Nanobody designs against a mannose-specific PTS IIA component

The target was the mannose-specific IIA component of a phosphotransferase system (PTS) from Eubacteriales, or possibly one domain of it. The site was a largely helical surface mixing hydrophobic and acidic side chains. Every structure here was computed, and each effect on binding comes from a calculation, with no experiment behind it.

Target sequence: MESVFDAAKINQSQPGILLLSHGPYAKALFETMELIYSEVDNVAAFSLEEGDNVEEFYKSFVKAMESYKKGCICLVDLMGGTPCNQLRKYSLVQKKEVYAVLGMNLPMLLSAVELRQETDSLADMAKQLVLDGQEGIMNFNE

Starting nanobody: DVQLQASGGGSVQAGGSLRLSCVASQNVEDMISVGWYRQVPGSQRERVALIIKDYILRAGSVEGRFTISRDNAKNSIYLQMNNLKPEDSAVYYCRAGKKGYYWGQGTQVTVSS

Modelled complex:
Amino acid sequence: MESVFDAAKINQSQPGILLLSHGPYAKALFETMELIYSEVDNVAAFSLEEGDNVEEFYKSFVKAMESYKKGCICLVDLMGGTPCNQLRKYSLVQKKEVYAVLGMNLPMLLSAVELRQETDSLADMAKQLVLDGQEGIMNFNE
Amino acid sequence: DVQLQASGGGSVQAGGSLRLSCVASQNVEDMISVGWYRQVPGSQRERVALIIKDYILRAGSVEGRFTISRDNAKNSIYLQMNNLKPEDSAVYYCRAGKKGYYWGQGTQVTVSS
């Protein structure tokens, strides 16, 4: 399992952003964001690689998720995939609300970094992130 | 701390144009995120357009009509608003920052039918 998380660098004045994916996508999105912003606090990435232990993946992102006092927004690659299902497992087992957006892309992540400075509502962030992720997808010739 | 001074608002007929300006007290080039928000009384501020490094993120409702730009030599951020509609009427605020964000005072835009 490939992950990016440093509890020592958490800024408790803002929520976290957790990236969850099959394969290297979450880590690659994180690294691409870091290229643009150079330094961003409270963003973590967890990549479930082929052959990885799913329970270790679960424990790792839960540890990160629970480290943020203001909660977190989760960006997930695919609806119904293992990362999504493990997040659903967390919500059901812990009886906690989870705020997540499926079908993540780079525009969505860039928007998330900005949105957490604009609102304290994770629910409102999730709604807006769907729109912002969709807005970042366009036909080059249009 | 960064001070932001917004200007360029006013009244215009539907279909008209306005250009908003925002002057920063420090180098805007050093700001990773710069942009414009708007607010109608009784509502929260909503994003209109941002420049994040080189990526432009804008509201779908203004697509094709509003253009955001930055002039680093003048420490200024602009919003060119074309084909204005009554629903664009709001107080417009500029915002800039790197790790923290600073807001300008608002400038009123009123679009009449």
């Amino acid at each position: 399992m490939e992950s990016v998380f440093d509890a020592a660098k958490i800024n408790q004045s803002q929520p976290g952003i957790l990236l969850l994916s099959h394969g290297p996508y979450a880590k690659a999105l994180f690294e691409t964001m870091e290229l643009i912003y150079s330094e961003v606090d409270n963003v973590a990435a967890f990549s479930l690689e082929e052959g990885d232990n799913v329970e270790e993946f679960y424990k790792s992102f839960v540890k990160a998720m629970e480290s943020y006092k203001k909660g977190c927004i989760c960006l997930v690659d695919l609806m119904g995939g293992t990362p999504c299902n493990q997040l659903r497992k967390y919500s059901l087992v812990q009886k906690k609300e989870v705020y997540a957006v499926l079908g993540m892309n780079l525009p969505m992540l860039l928007s998330a970094v900005e949105l957490r400075q604009e609102t304290d509502s994770l629910a409102d962030m999730a709604k807006q992130l769907v729109l912002d992720g969709q807005e970042g997808i366009m036909n080059f010739n249009e | 701390d960064v001070q932001l001074q917004a200007s360029g608002g006013g009244s215009v007929q539907a279909g008209g144009s306005l250009r908003l300006s925002c002057v920063a007290s420090q180098n805007v080039e050093d700001m990773i995120s710069v942009g414009w928000y708007r607010q109608v009384p009784g509502s929260q501020r909503e994003r209109v357009a941002l420049i994040i490094k080189d990526y432009i993120l804008r509201a779908g409702s203004v697509e094709g009509r509003f253009t955001i730009s930055r002039d680093n030599a003048k420490n200024s951020i602009y919003l060119q608003m074309n084909n204005l509609k009554p629903e664009d009427s709001a107080v417009y605020y500029c915002r800039a920052g790197k790790k923290g964000y600073y807001w300008g005072q608002g400038t009123q835009v009123t679009v009449s039918s």

Residues are numbered sequentially along each chain, without an antibody numbering scheme. In the starting model, binder Ile32, Ile52, Lys53 and Tyr55 covered a nonpolar patch of target Ile36, Tyr37, Pro107 and Leu110. Binder Ser33, Arg95 and Tyr101 converged on target Glu114, while the binder's own Tyr37, Arg47 and Arg95 met target Glu118. Each design changed two binder residues and was compared with the reference, the best design up to that point.

The first design combined S33K in CDR1 with K53W in CDR2, and its predicted affinity was far lower. Binder Ser33 had hydrogen-bonded to target Glu114, and Lys53 had rested against target Ile36. Lysine suits an acidic partner in charge, but both replacements were bulkier and may not have fitted. No reliable pose emerged to show this.

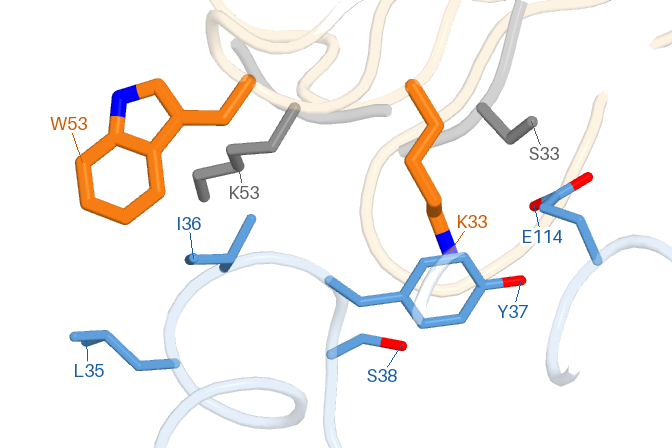
S33K and K53W near target Ile36, Tyr37 and Glu114, with old side chains in gray, new ones in orange and target residues in blue. The close-ups each come from a single predicted structure, whose polar contacts are dashed; a bond that most other predictions lack is treated as absent in the text.

With I32Y and Y55D, the modelled interaction became much weaker. Binder Ile32 had touched target Tyr37, and Tyr55 had covered target Pro107 and Leu110. The complex could not be placed with confidence, but a charged aspartate would be a poor substitute for a ring on that nonpolar surface.

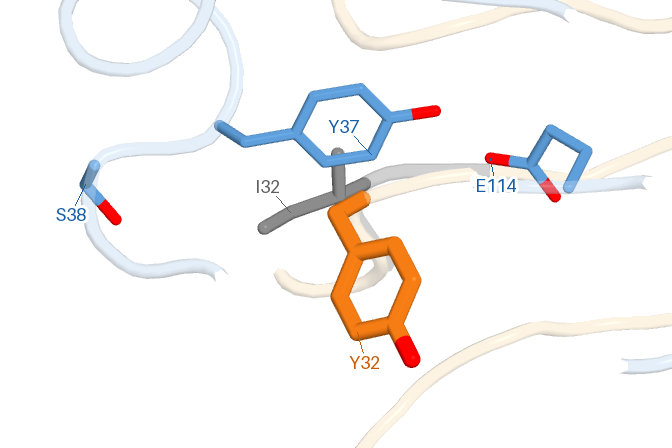
I32Y near target Tyr37, Ser38 and Glu114, with the variant laid onto the earlier design's pose.

The CDR2 pair L50P and R58K was predicted to be strongly deleterious. Binder Leu50 had leaned on target Glu114, whereas Arg58 only grazed target Glu135. Proline removes a backbone hydrogen-bond donor and may have distorted the strand, although the uncertain pose left this unresolved.

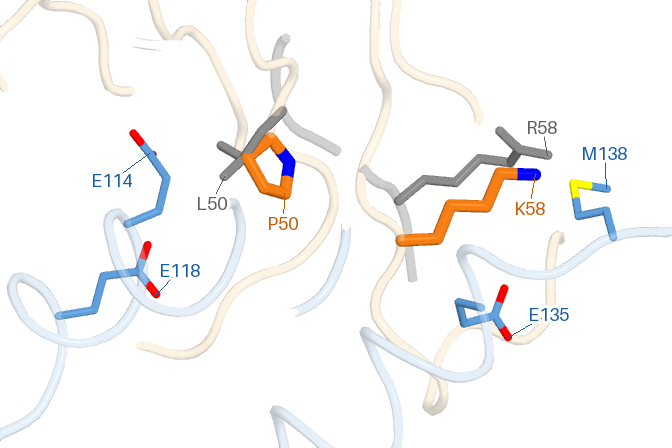
L50P and R58K near target Glu114, Glu118 and Glu135.

S33G together with Y101F in CDR3 made binding less likely, by the model. Each change removed a binder hydroxyl that had hydrogen-bonded to target Glu114. Losing both donors was a plausible cost, though there was no dependable pose to confirm it.

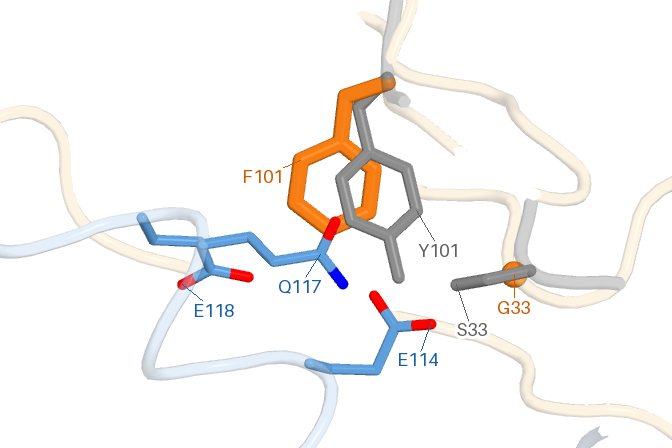
S33G and Y101F near target Glu114, Gln117 and Glu118.

The next design carried K53R and K99R, which together were predicted to be neutral. Binder Arg53 hydrogen-bonded to the backbone of target Ile36 and Tyr37, where lysine had only packed against Ile36. Lys99 had brushed target Glu39 and Asp41, and Arg99 found no lasting partner. Binder Leu57 and Tyr101 gained contacts, while Tyr55 left target Leu110 and Leu57 left target Ser111. The starting design remained the reference.

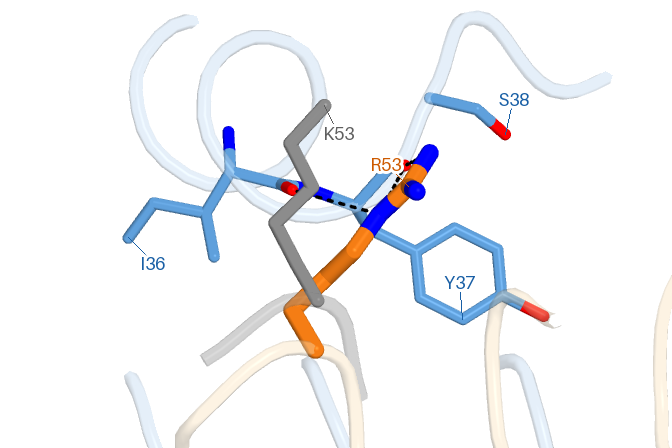
K53R beside target Ile36, Tyr37 and Ser38.

Introducing L50H and I52R lowered predicted affinity sharply. Binder Ile52 had sat among target Tyr37, Leu110 and Glu114, with Leu50 also against Glu114. No convincing pose was found. Two polar replacements may have spoiled this close packing despite the acid nearby.

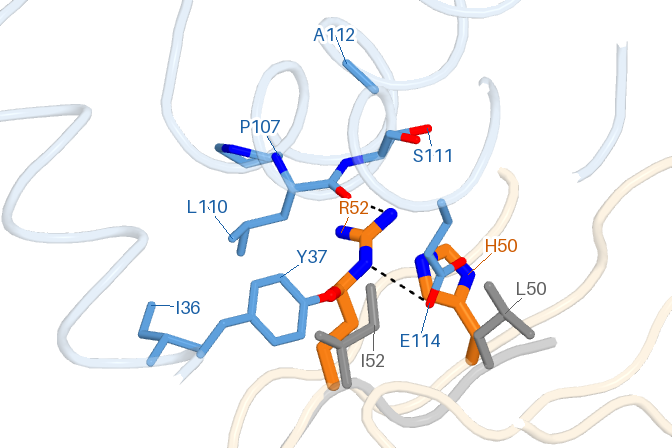
L50H and I52R near target Tyr37, Leu110, Ser111 and Glu114.

When K53R was paired with G97H in CDR3, the modelled interaction got stronger. Binder Arg53 again bonded to the backbone of target Ile36 and Tyr37, this time also packing against Ile36. Gly97 had made no stable contact, but His97 lay against target Tyr37 and hydrogen-bonded to both it and Glu114. Binder Tyr101 lost its own bond to Glu114. Since K53R had been part of a neutral design, histidine may have supplied the gain, but it was not tested alone. Both changes entered the reference.

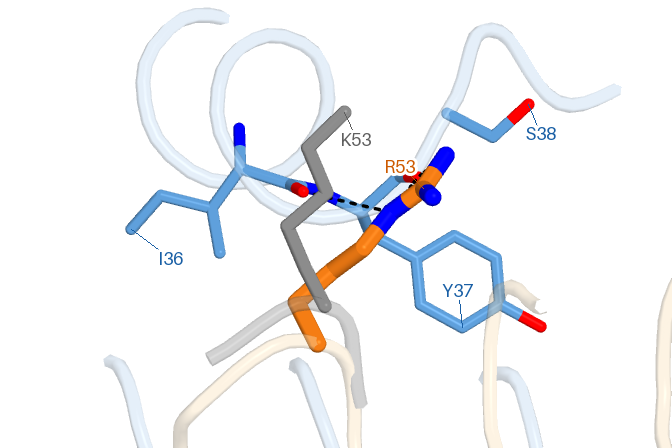
K53R next to target Ile36, Tyr37 and Ser38.

On this background, I52Y with Y55K was far less likely to bind, by the model, and gave no trustworthy pose. Tyrosine may have been too large for the space binder Ile52 filled between target Tyr37, Leu110 and Glu114. Lysine, meanwhile, replaced the ring on target Pro107 with a flexible, charged chain.

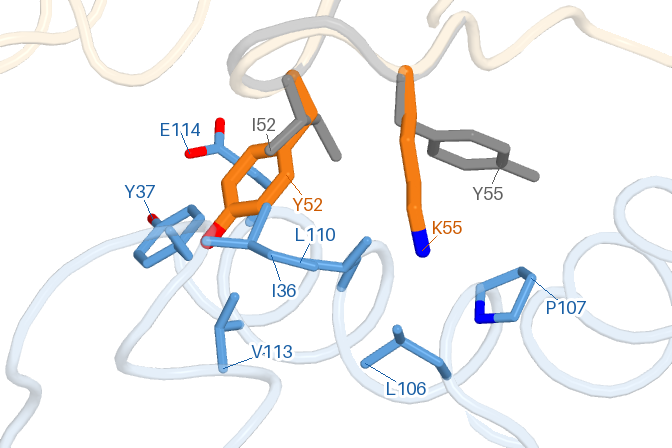
I52Y and Y55K near target Tyr37, Pro107, Leu110 and Glu114, with the variant laid onto the earlier design's pose.

L57Q in CDR2 and Y101V in CDR3 were jointly predicted to be beneficial. Binder Leu57 had packed against target Ser111 and Asp132, and Gln57 instead hydrogen-bonded to Ser111, suggesting that an amide suited these polar neighbours. Val101 gave up the tyrosine's contact with target Gln117 and only skimmed Glu118. Binder Arg47 lost its bonds to target Ser111 and Glu118 but settled against Leu115, and His97 gained packing on target Glu114 as Leu50 lost it. The two contributions could not be separated, and this design became the reference.

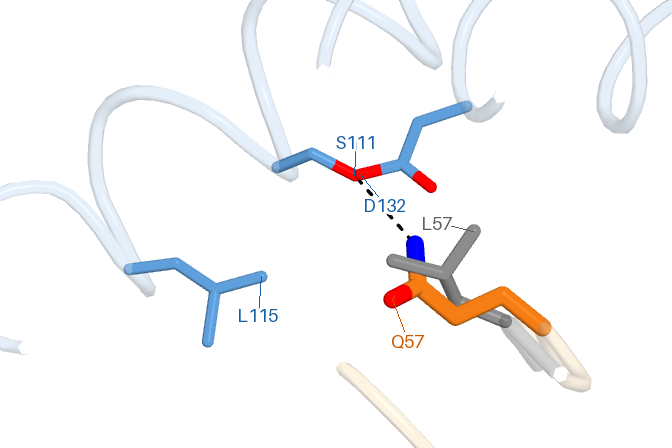
L57Q among target Ser111, Leu115 and Asp132.

Predicted affinity was much lower with S33A and L50P. Binder Ala33 still touched target Glu114 but could not form the serine's hydrogen bond. Pro50 lost the contact that leucine now made with target Leu115. Extra packing between binder Arg95 and target Glu118 apparently did not compensate.

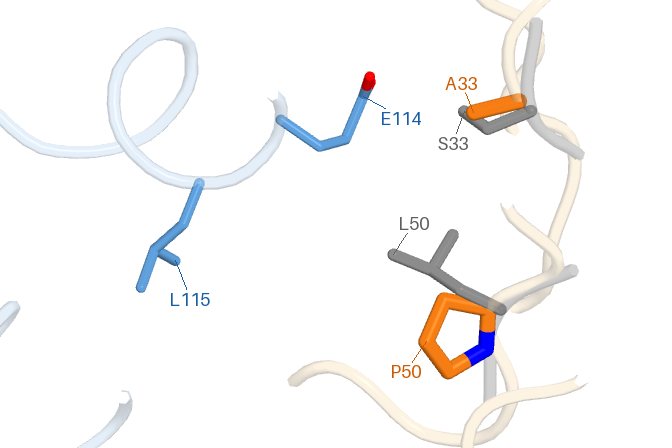
S33A and L50P near target Glu114 and Leu115.

Reverting one position with Q57L while adding H97L weakened the modelled interaction greatly. Binder Leu57 lay against target Asp132 without the bond to Ser111. Leu97 made only glancing contact with target Tyr37, Glu114 and Gln117, and the histidine's bond to Glu114 was gone. Losing two polar links probably outweighed the contacts gained by binder Leu50, Ile52 and Arg53.

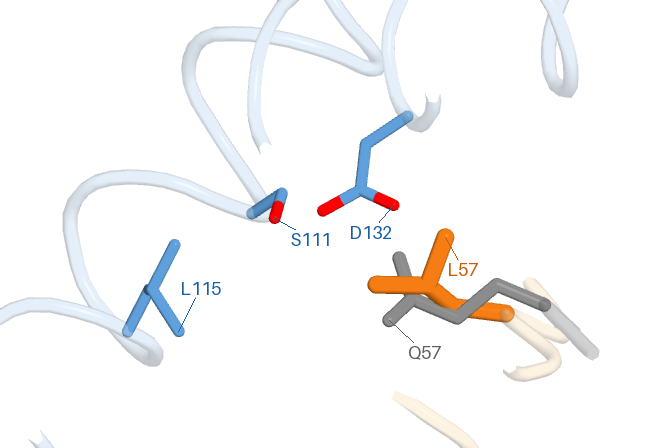
Q57L near target Ser111, Leu115 and Asp132.

The combination of S33R and R58K was predicted to be highly deleterious, and its pose was uncertain. The change at binder position 58 kept the charge of a residue that hardly reached target Glu135. The likelier problem was a long arginine where the small Ser33 had fitted against target Glu114, as suspected earlier for lysine.

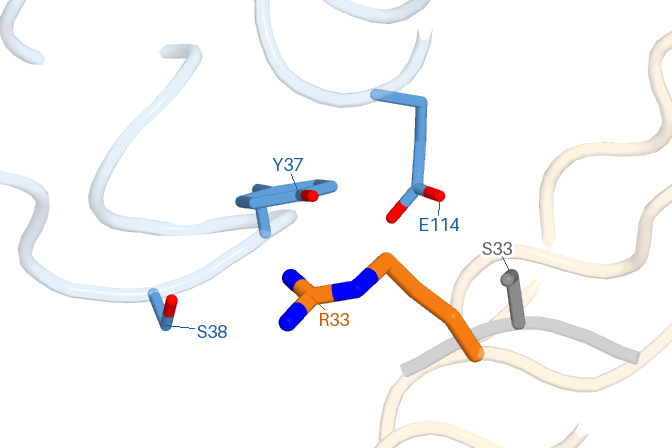
S33R near target Tyr37, Ser38 and Glu114.

A design bearing I52M and R95F had far lower predicted affinity and no well-defined pose. Binder Arg95, in CDR3, had formed salt bridges with target Glu114 and Glu118, which phenylalanine cannot do. Methionine stayed hydrophobic but lacked the branched shape that Ile52 presented to target Tyr37 and Glu114.

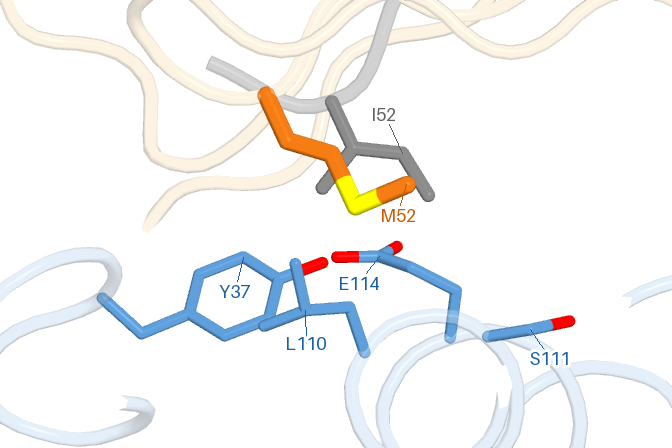
I52M among target Tyr37, Leu110, Ser111 and Glu114.

I52Y and R95S also left the nanobody much less likely to bind, by the model. Serine removed the positive charge facing target Glu114 and Glu118, and tyrosine added bulk beside target Tyr37. Either could explain why no firm pose was obtained.

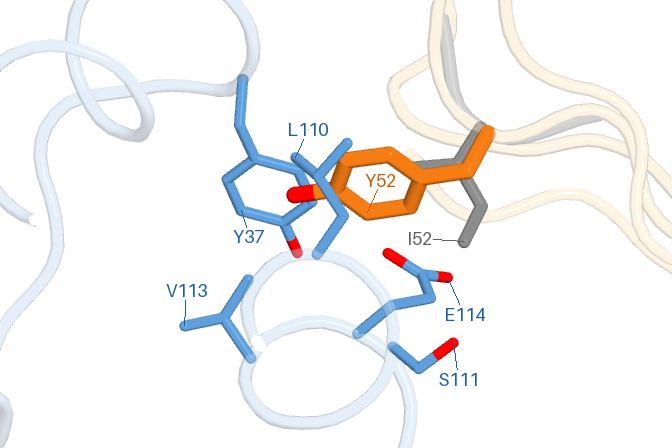
I52Y near target Tyr37, Leu110 and Glu114, with the variant laid onto the earlier design's pose.

With R95K and H97N, the modelled interaction was again much weaker. Yet binder Lys95 kept both salt bridges, and Asn97 hydrogen-bonded to target Tyr37 and Glu114. Some packing was gained elsewhere, while binder Gln57, Arg47 and Ile52 lost contacts with target Ser111, Leu115 and Glu114, respectively. The contacts did not readily explain so large a drop, but preserving charge and hydrogen bonding at these two positions was not enough.

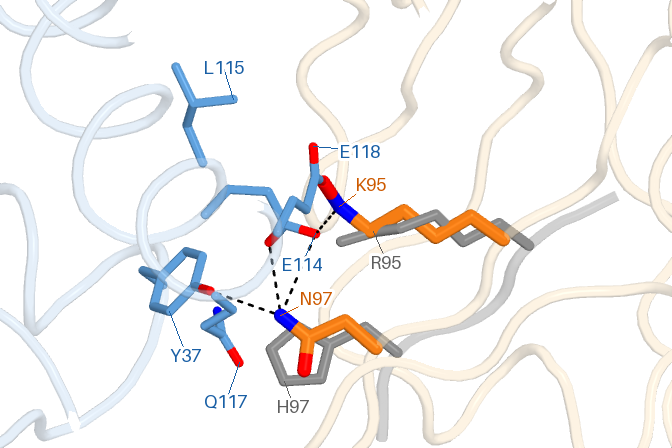
R95K and H97N near target Tyr37, Glu114 and Glu118.

Placing two lysines in CDR2, R53K and Y55K, brought a steep fall in predicted affinity. Binder Arg53 had packed against target Ile36 and Tyr37 and bonded to the latter's backbone, while Tyr55 spanned target Pro107, Leu110 and Gly136. The new pose was unreliable. Lys53 had been tolerated in the starting design, so the loss of the ring was the stronger suspect.

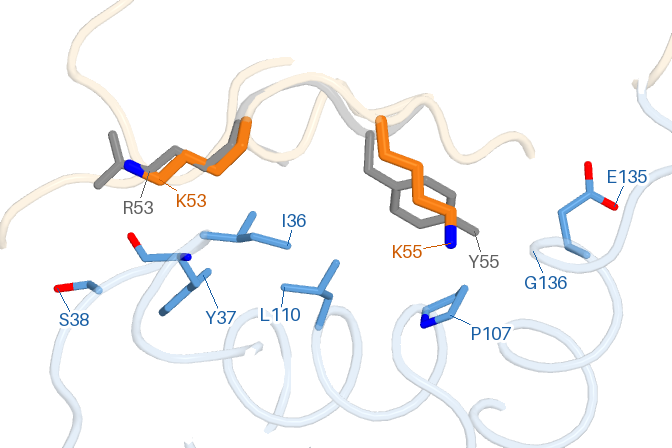
R53K and Y55K near target Ile36, Tyr37, Pro107 and Leu110, with the variant laid onto the earlier design's pose.

Y55K accompanied by R58Y was predicted to be severely deleterious, and the nanobody adopted a different pose. Binder Lys55 left the nonpolar patch to touch target Gln117 and bond to its backbone. Tyr58 had no consistent partner, where arginine had just reached target Glu135. The shift suggested that Tyr55 helped to orient the binder.

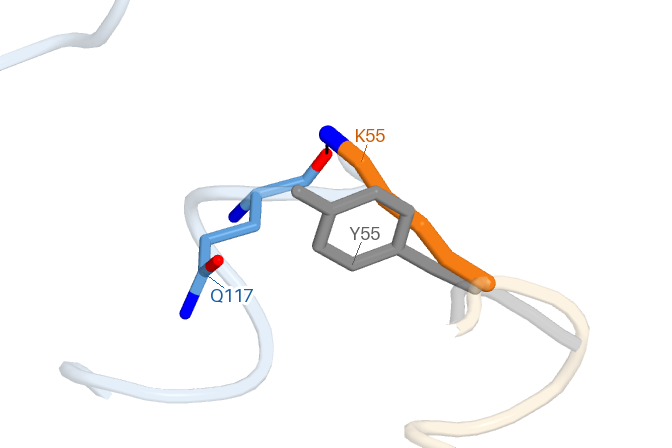
Y55K beside target Gln117, with the old binder laid onto the new pose.

I32V with H97L made the modelled interaction far weaker. Binder Val32 retained the contact with target Tyr37, but Leu97 lay against target Gln117 and no longer engaged Glu114. Binder Gln57 exchanged its bond to target Ser111 for one to the backbone of Pro107, and Arg47 left target Leu115. The decline in both Leu97 designs was consistent with a need for histidine, although neither isolated it.

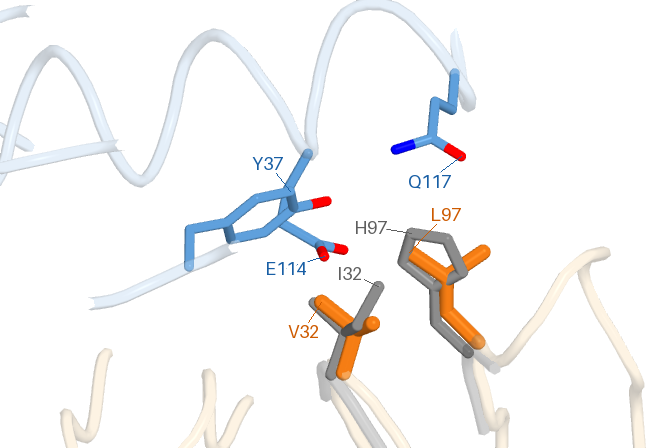
I32V and H97L near target Tyr37, Glu114 and Gln117.

The best design overall carried K53R, L57Q, G97H and Y101V. Its predicted affinity was far higher than that of the starting nanobody, and its interface was modelled with confidence.

Final nanobody: DVQLQASGGGSVQAGGSLRLSCVASQNVEDMISVGWYRQVPGSQRERVALIIRDYIQRAGSVEGRFTISRDNAKNSIYLQMNNLKPEDSAVYYCRAHKKGVYWGQGTQVTVSS

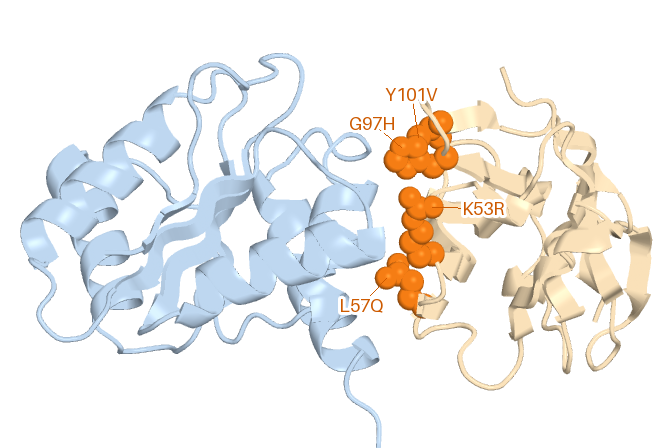
The whole final complex, with the target in pale blue, the binder in pale orange and the side chains that differ from the start as orange spheres.

For this target, the predictions favored a binder that surrounds the acidic pair Glu114 and Glu118 with polar partners. Binder Arg95 bridged both, a small hydroxyl at position 33 and a histidine at 97 bonded to Glu114, and framework Tyr37 bonded to Glu118. Beside these, the models favored compact aliphatic side chains at binder positions 32, 50 and 52 against target Tyr37, Leu115 and Glu114, and a tyrosine at 55 over target Pro107 and Leu110. At the edges, binder Arg53 reached the target backbone, Gln57 bonded to target Ser111, and Arg47 paired with target Asp132. Position 101 did not need a ring in this setting.

Because changes always came in pairs, the warnings for single positions are inferences. The predictions argued against long basic side chains or loss of the hydroxyl at binder position 33, proline at 50, larger residues at 52, either charge at 55, and replacement of Arg95 or His97, even by chemically similar residues.